# Reshaping an antibody against bacteriohemerythrin

The surface that our binder covered on bacteriohemerythrin was mostly helical and rich in aspartate and glutamate, with some basic and hydrophobic side chains among them. The binder was an antibody Fv, and each variant was made from the running best and compared with it. All structures and effects here came from a prediction model, so real binding may differ.

Target sequence: MIQWKESYRLGIEEIDEQHKKLFEIANRAYELLKNDFVTDKYDRIVDIIEELKDYAVYHFSFEEKYMASIKYRKLFSHKVIHDDFIAKINEVDLDNVDESQDEYLLGILDFVVQWIEQHILGTDRQYVS

Starting Fv: VH: EVQLQESGPSLVKPSQTLSLTCSVTGDSVSDYSWSWIRKFPGNKLEYMGYITTNGDTAYHPSLKSRISITRDTSKNQYYLQLNSVTTEDTATYYCARRRLEYWGQGTSVTVSS VL: DIVLTQSPATLSVTPGDSVSLSCRASQSVYSMVHWYQQKSHESPRLLIKYASKLMSGIPSRFSGSGSGTDFTLSINSVETEDFGMYFCQQTADLIFTFGGGTKLEIK

The two are predicted to dock like this:
Amino acid sequence: MIQWKESYRLGIEEIDEQHKKLFEIANRAYELLKNDFVTDKYDRIVDIIEELKDYAVYHFSFEEKYMASIKYRKLFSHKVIHDDFIAKINEVDLDNVDESQDEYLLGILDFVVQWIEQHILGTDRQYVS
Amino acid sequence: EVQLQESGPSLVKPSQTLSLTCSVTGDSVSDYSWSWIRKFPGNKLEYMGYITTNGDTAYHPSLKSRISITRDTSKNQYYLQLNSVTTEDTATYYCARRRLEYWGQGTSVTVSS
Amino acid sequence: DIVLTQSPATLSVTPGDSVSLSCRASQSVYSMVHWYQQKSHESPRLLIKYASKLMSGIPSRFSGSGSGTDFTLSINSVETEDFGMYFCQQTADLIFTFGGGTKLEIK
Repeated sequence: MIQWKESYRLGIEEIDEQHKKLFEIANRAYELLKNDFVTDKYDRIVDIIEELKDYAVYHFSFEEKYMASIKYRKLFSHKVIHDDFIAKINEVDLDNVDESQDEYLLGILDFVVQWIEQHILGTDRQYVS
Repeated sequence: EVQLQESGPSLVKPSQTLSLTCSVTGDSVSDYSWSWIRKFPGNKLEYMGYITTNGDTAYHPSLKSRISITRDTSKNQYYLQLNSVTTEDTATYYCARRRLEYWGQGTSVTVSS
Repeated sequence: DIVLTQSPATLSVTPGDSVSLSCRASQSVYSMVHWYQQKSHESPRLLIKYASKLMSGIPSRFSGSGSGTDFTLSINSVETEDFGMYFCQQTADLIFTFGGGTKLEIK
């Protein structure tokens, strides 16, 4: 369901592989959420969302080092975008889960996936070529 | 409740392979990521590595040539293998869920001739 | 490799004192710092995740703050049960690292 698309390719192998990994992690949470045969899935979905947060931070740090290595002029404004995203996802409340958990978790996943996609296609593309 | 228990030898000779087992109850090993941590004499902690729900692994760079973390989902266990040990590998070894919210009791391993 | 430097190495206090423990990272780790307590003969126990989020079951006298490179664990009115080792850990890299620890001991 949530998939890497070739239109996301920037041409920097390690960054492209990290972007693919972000979508892979998000897809694991999404597929588990959509599985109606699993009744005690929320703790597992929260664990995958936490993995996604960790990997996003690793990826942003790697990406910022890359931008520094090529002396990208807009590095600091790009880093502000990364900092803001991490602050937002760390404030998300995953401890308060009840009968509307699927919709809440789906909303979190949709936000993260849309953010990553728009970030790659808009913001990240600016530092290549 | 999630419970983890380490098992394995307490004494290993230099140049041998250290093999430890973590037995998990309360969770399925296939549903989470699992890690190995060790505590050296002098209270220094080292995160050795982990295995993910997909079976992918990540290892501390200082251990990359000697470490293997594997799992057996049918036994609900995961394993540490550390090759070519030296006295520097003497430590208390812990298994834990990847984010370290649940820990085993720890098992003391001495590497000595 | 991300190095976490904890200070002081040892902190001697009387029960009832309030204390702050420092953790400084060699590069930005955003808010990806977690704090653990380890008492004698016990396994480490997670106290705080993501710099400031107190784990369920941990007394409210514990709090955390910081982002980027400088992080603080605060204990308001230390109790006798709080003595032991405290470790910070980062998860901003693929392989996590720990600080060297601060020993909280009775004066």

Binder residues are marked HC for heavy chain or LC for light chain, and unmarked residues belong to the target. Numbering is sequential along each chain and follows no antibody scheme.

## 1. HC Y32D and LC Y30R

We began with two tyrosines. HC Y32 hydrogen-bonded to D43 and lay against R44 and D47, while LC Y30 covered V57, D83 and I86 and hydrogen-bonded to E64.

With aspartate and arginine in their respective places, predicted affinity fell sharply. No reliable complex emerged. Lost aromatic packing may have been responsible, but neither substitution could be blamed alone.

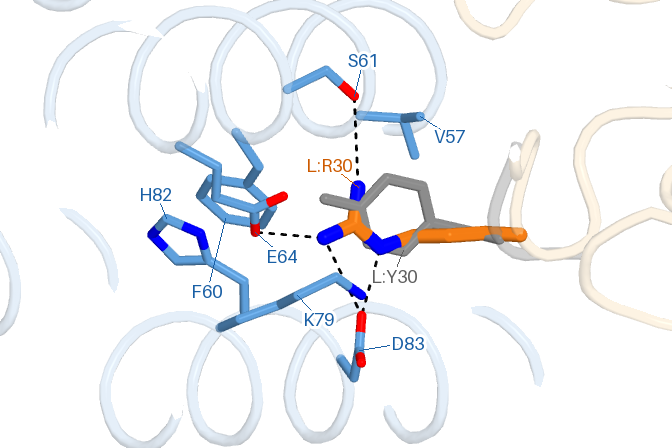
LC Y30R near target V57, E64 and D83, with the old side chain gray, the new one orange and target residues blue. Only one of the repeated predictions is pictured each time, with dashes for its possible hydrogen bonds; the text goes by what most predictions agree on, which may be fewer bonds.

## 2. LC Y50W

LC Y50, in CDR-L2, rested against E50, K53 and N90 and hydrogen-bonded to E50. Tryptophan was predicted to be severely damaging, leaving the Fv without a convincing placement. Its larger ring system, which lacks the hydroxyl, probably fitted this polar site poorly.

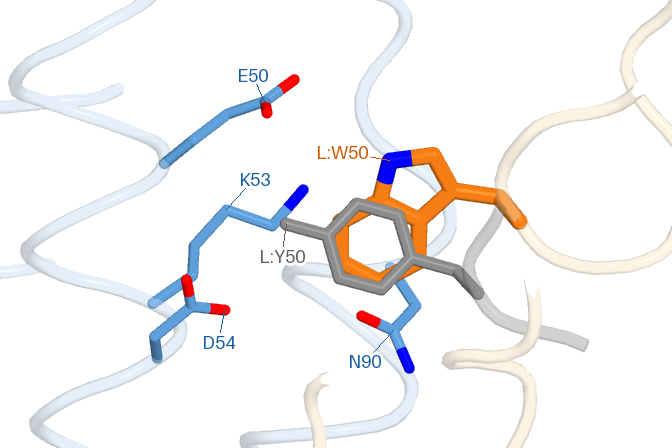
LC Y50W among target E50, K53, D54 and N90.

## 3. HC D31T

In CDR-H1, HC D31 leaned on R44 and formed a salt bridge with it. With threonine, predicted binding was greatly reduced, and the binding geometry became uncertain. A neutral side chain presumably could not replace the charge pairing.

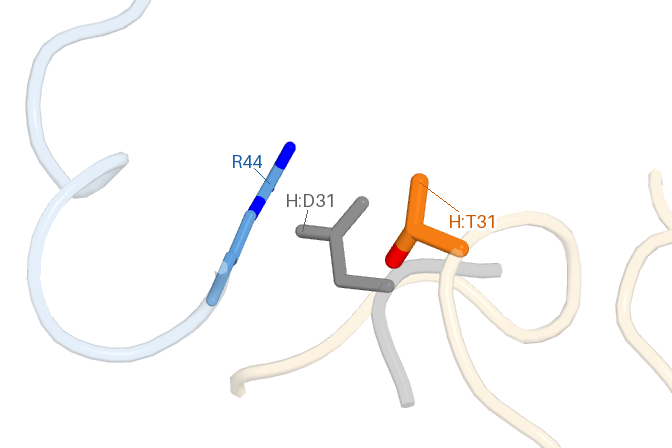
HC D31T beside target R44.

## 4. LC A92W

LC A92, in CDR-L3, only grazed V57 and Y58. Putting tryptophan there was predicted to be strongly deleterious. There was no trustworthy structure to inspect, but the site likely lacked room for so large a ring.

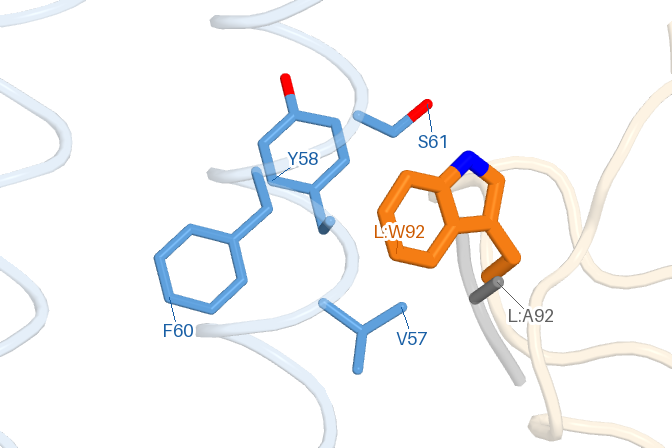
LC A92W, overlaid on the earlier design's pose, near target V57, Y58, F60 and S61.

## 5. LC S31N

LC S31, in CDR-L1, hydrogen-bonded to N90. Asparagine was predicted to be neutral and was not kept.

It preserved that bond, as another small polar residue plausibly would. Nearby, LC Y30 traded its hydrogen bond with E64 for one with D83, and LC Y50 gained one with D54.

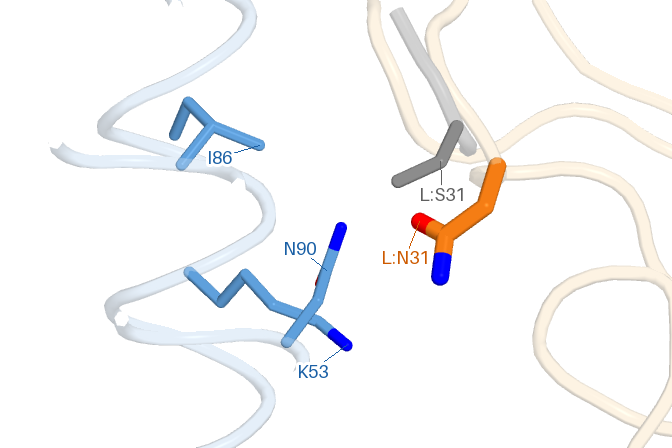
LC S31N with target K53, I86 and N90.

## 6. HC R99Y

Over in CDR-H3, HC R99 lay along D47 and E50, forming a salt bridge with D47. When it became tyrosine, predicted affinity fell steeply, and the Fv could not be placed reliably. These acidic neighbours seemed to need a positive charge, which tyrosine cannot supply.

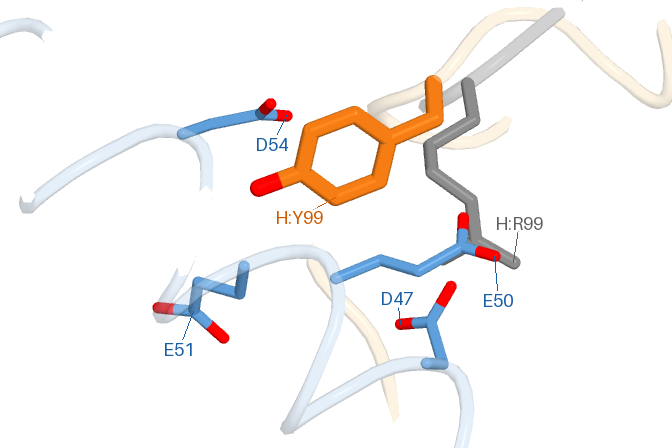
HC R99Y facing target D47, E50, E51 and D54.

## 7. HC Y32H and LC S31R

This variant revisited HC Y32, which contacted D43, R44 and D47, and LC S31, the partner of N90. Predicted binding was essentially unchanged, so the running best stood.

The histidine still lay against R44 and D47 but lost the hydrogen bond to D43, and the arginine merely brushed N90. That suggested both original hydrogen bonds were dispensable.

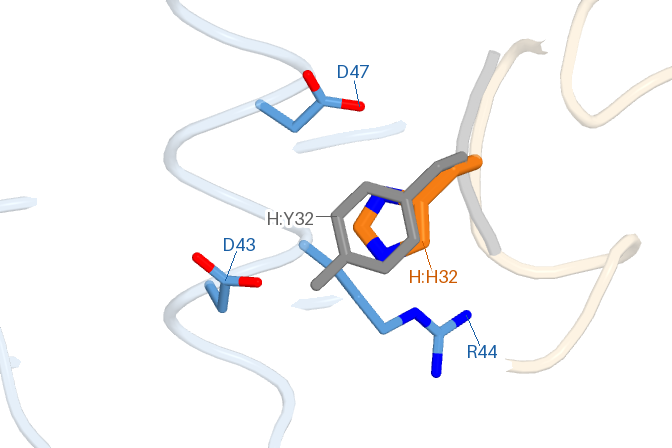
HC Y32H with target D43, R44 and D47.

## 8. LC A92S

We returned to LC A92 and its faint contact with V57 and Y58. Serine was predicted to be tolerated, without benefit, and was not adopted. It made the same light contacts, while HC Y32 added packing against D43. Set beside the tryptophan result, this pointed to a size limit.

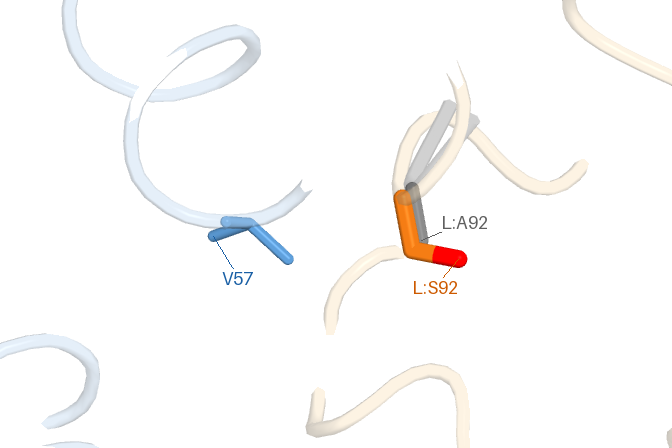
LC A92S beside target V57.

## 9. HC R98L

HC R98, in CDR-H3, formed a salt bridge with D54. Leucine was predicted to be highly damaging and gave no well-defined complex. The likely cost was the loss of a countercharge to the target's clustered carboxylates.

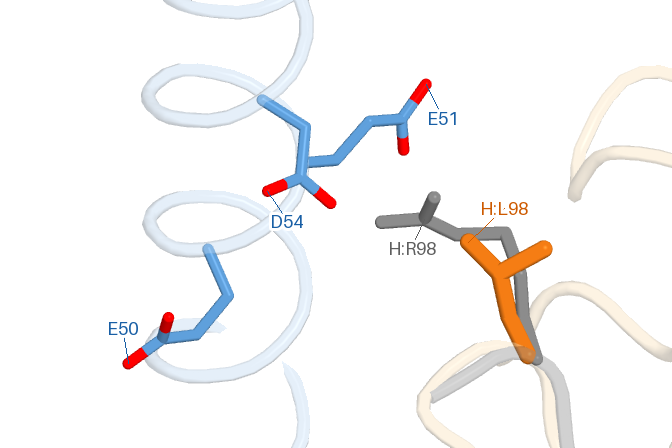
HC R98L, overlaid on the earlier design's pose, near target E50, E51 and D54.

## 10. HC R99D

Next, aspartate replaced HC R99, the arginine lying against D47 and E50. Predicted binding was drastically reduced, with no dependable arrangement of the partners. Repulsion probably contributed, although the tyrosine variant suggested that losing the arginine was harmful enough.

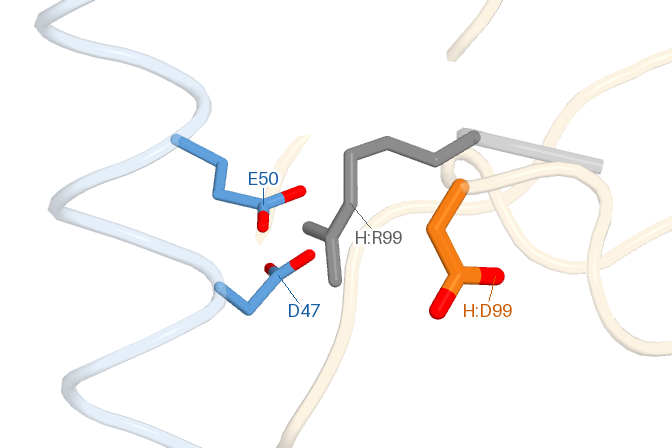
HC R99D facing target D47 and E50.

## 11. LC S28N

LC S28, in CDR-L1, just reached K79. Asparagine left predicted affinity about level and was not retained. It skimmed S61, K79 and D83, while LC K53 lost its salt bridge with D95. Such glancing contacts apparently counted for little.

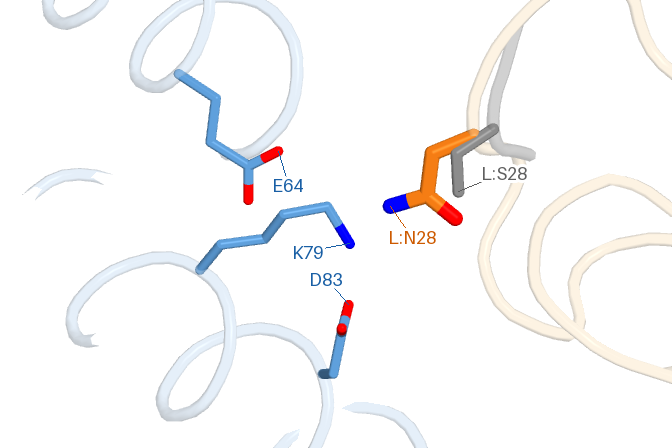
LC S28N near target E64, K79 and D83.

## 12. HC T52D

HC T52, in CDR-H2, had no consistent contact with the target. With aspartate there, predicted affinity rose sharply, and this variant became the running best.

The new side chain only just reached K21, and LC Y50 moved its hydrogen bond from E50 to D54. Attraction to the lysine may have helped, but these modest changes did not fully explain so large a gain.

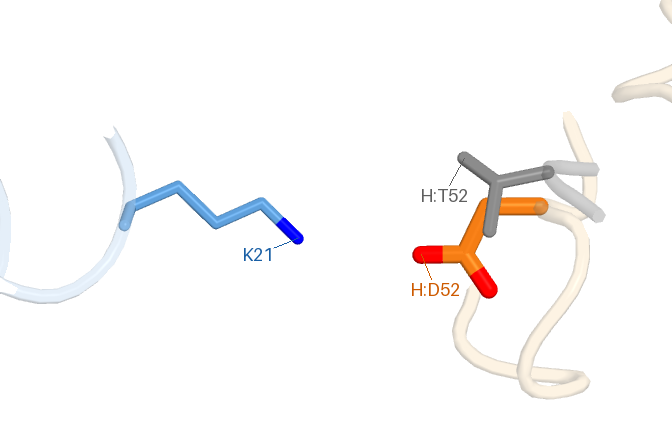
HC T52D beside target K21.

## 13. HC D56E

In the same loop, HC D56 also lacked a steady partner. Lengthening it to glutamate was predicted to be neutral, and the aspartate stayed. Glutamate found no lasting contact either, so the target presumably saw much the same charge.

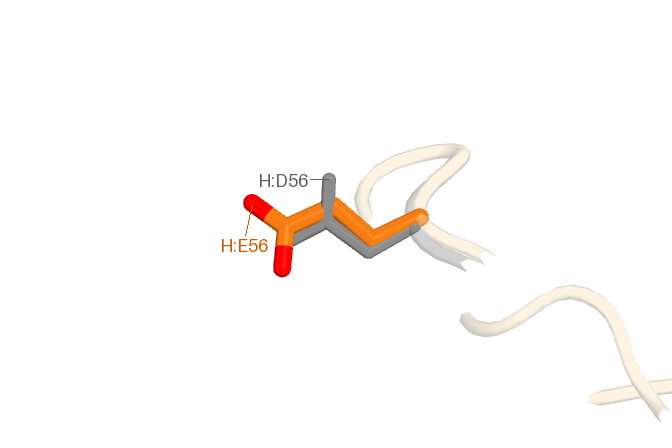
HC D56E, with no target residue close enough to be drawn.

## 14. LC M32E

LC M32, in CDR-L1, nestled against K53, D54 and V57. The substitution to glutamate was predicted to be very deleterious, and no credible bound structure remained. It probably pressed a negative charge against D54 while giving up nonpolar contact with V57.

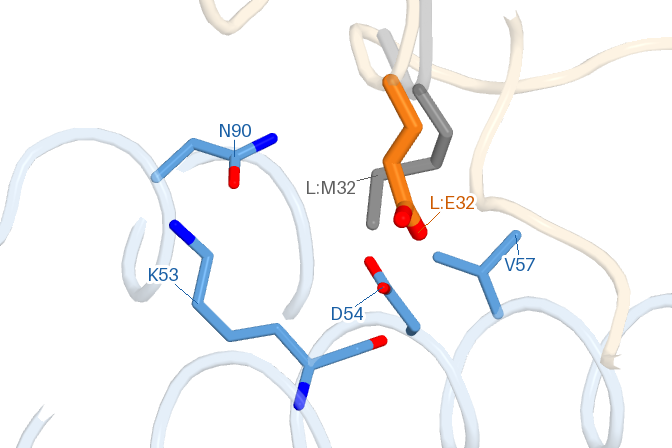
LC M32E, overlaid on the earlier design's pose, among target K53, D54, V57 and N90.

## 15. HC T53Q

Back in CDR-H2, HC T53 made marginal contact with R28. Glutamine was predicted to be advantageous and joined HC T52D in the running best.

It lay against R28 and hydrogen-bonded to it, so the extra reach of its amide likely helped. Elsewhere, LC Y50 settled against D54, and HC Y32 lost its hydrogen bond to D43.

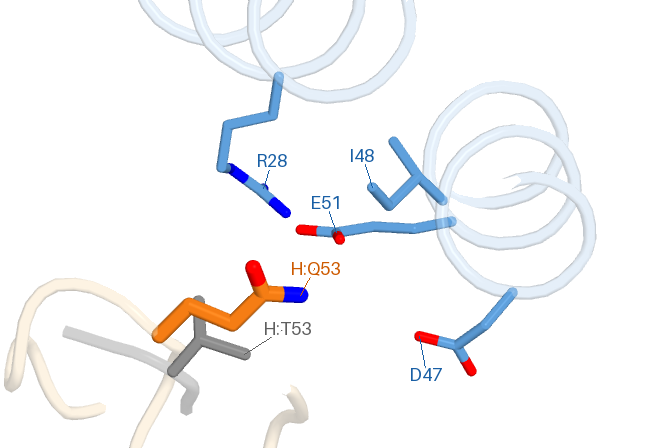
HC T53Q with target R28, D47, I48 and E51.

## 16. LC M32H and LC T91S

LC M32 now rested on K53 and V57, while LC T91, in CDR-L3, touched D54 and hydrogen-bonded to it. With histidine and serine in their respective places, predicted binding was improved, and both were kept.

The histidine fitted against K53, D54 and V57 and hydrogen-bonded to D54 and N90, while the serine preserved the bond to D54. Unlike glutamate, histidine can donate hydrogen bonds without bringing a negative charge. That may explain the gain, though neither substitution was tested alone.

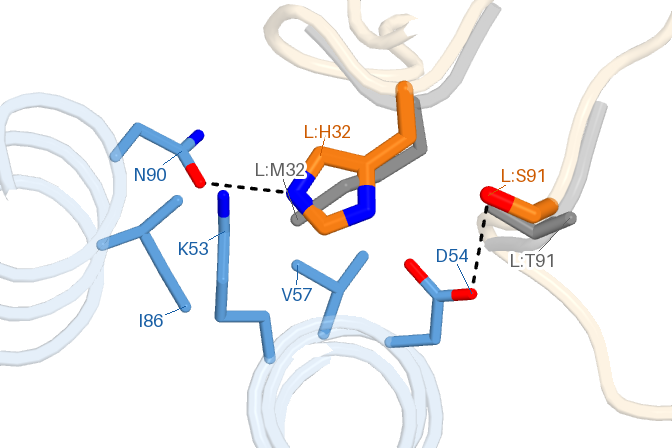
LC M32H and LC T91S among target K53, D54, V57, I86 and N90.

## What this target wants from a binder

The overall best design carried HC T52D, HC T53Q, LC M32H and LC T91S. Its complex was modelled with confidence, and its predicted binding was greatly improved over the start.

Final Fv: VH: EVQLQESGPSLVKPSQTLSLTCSVTGDSVSDYSWSWIRKFPGNKLEYMGYIDQNGDTAYHPSLKSRISITRDTSKNQYYLQLNSVTTEDTATYYCARRRLEYWGQGTSVTVSS VL: DIVLTQSPATLSVTPGDSVSLSCRASQSVYSHVHWYQQKSHESPRLLIKYASKLMSGIPSRFSGSGSGTDFTLSINSVETEDFGMYFCQQSADLIFTFGGGTKLEIK

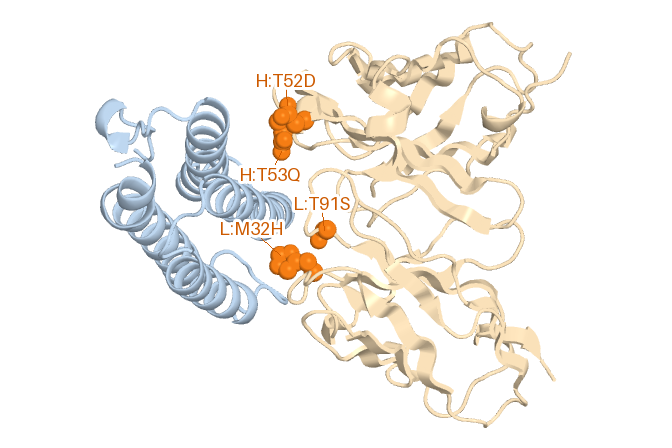
The whole final complex, with the target pale blue, the binder pale orange and side chains that differ from the start as orange spheres.

At the acidic centre of the site, the predictions favored positive charges and hydrogen-bond donors. In the final model, HC R99 paired with D54 and framework residue LC K49 with E50, while LC H32, LC Y50 and LC S91 hydrogen-bonded to D54. Arginine was also favored over leucine at HC 98, although its starting salt bridge did not persist.

Opposite the target's basic residues, they favored acids or amides. HC D31 paired with R44, and HC D52 ended in a salt bridge with K21. HC Q53 reached R28 when introduced, though this was not among the main final contacts. Further packing came from HC Y32 on R44 and D47, LC Y30 on V57 and I86, and the untested LC L94 on Y55 and Y58.

The predictions argued against removing the CDR-H3 arginines or the charge of HC D31, placing an acid at LC 32, putting tryptophan at LC 50 or LC 92, and combining HC Y32D with LC Y30R. Overall, they favored a binder that matched the local charges and surrounded D54 with donors of suitable size.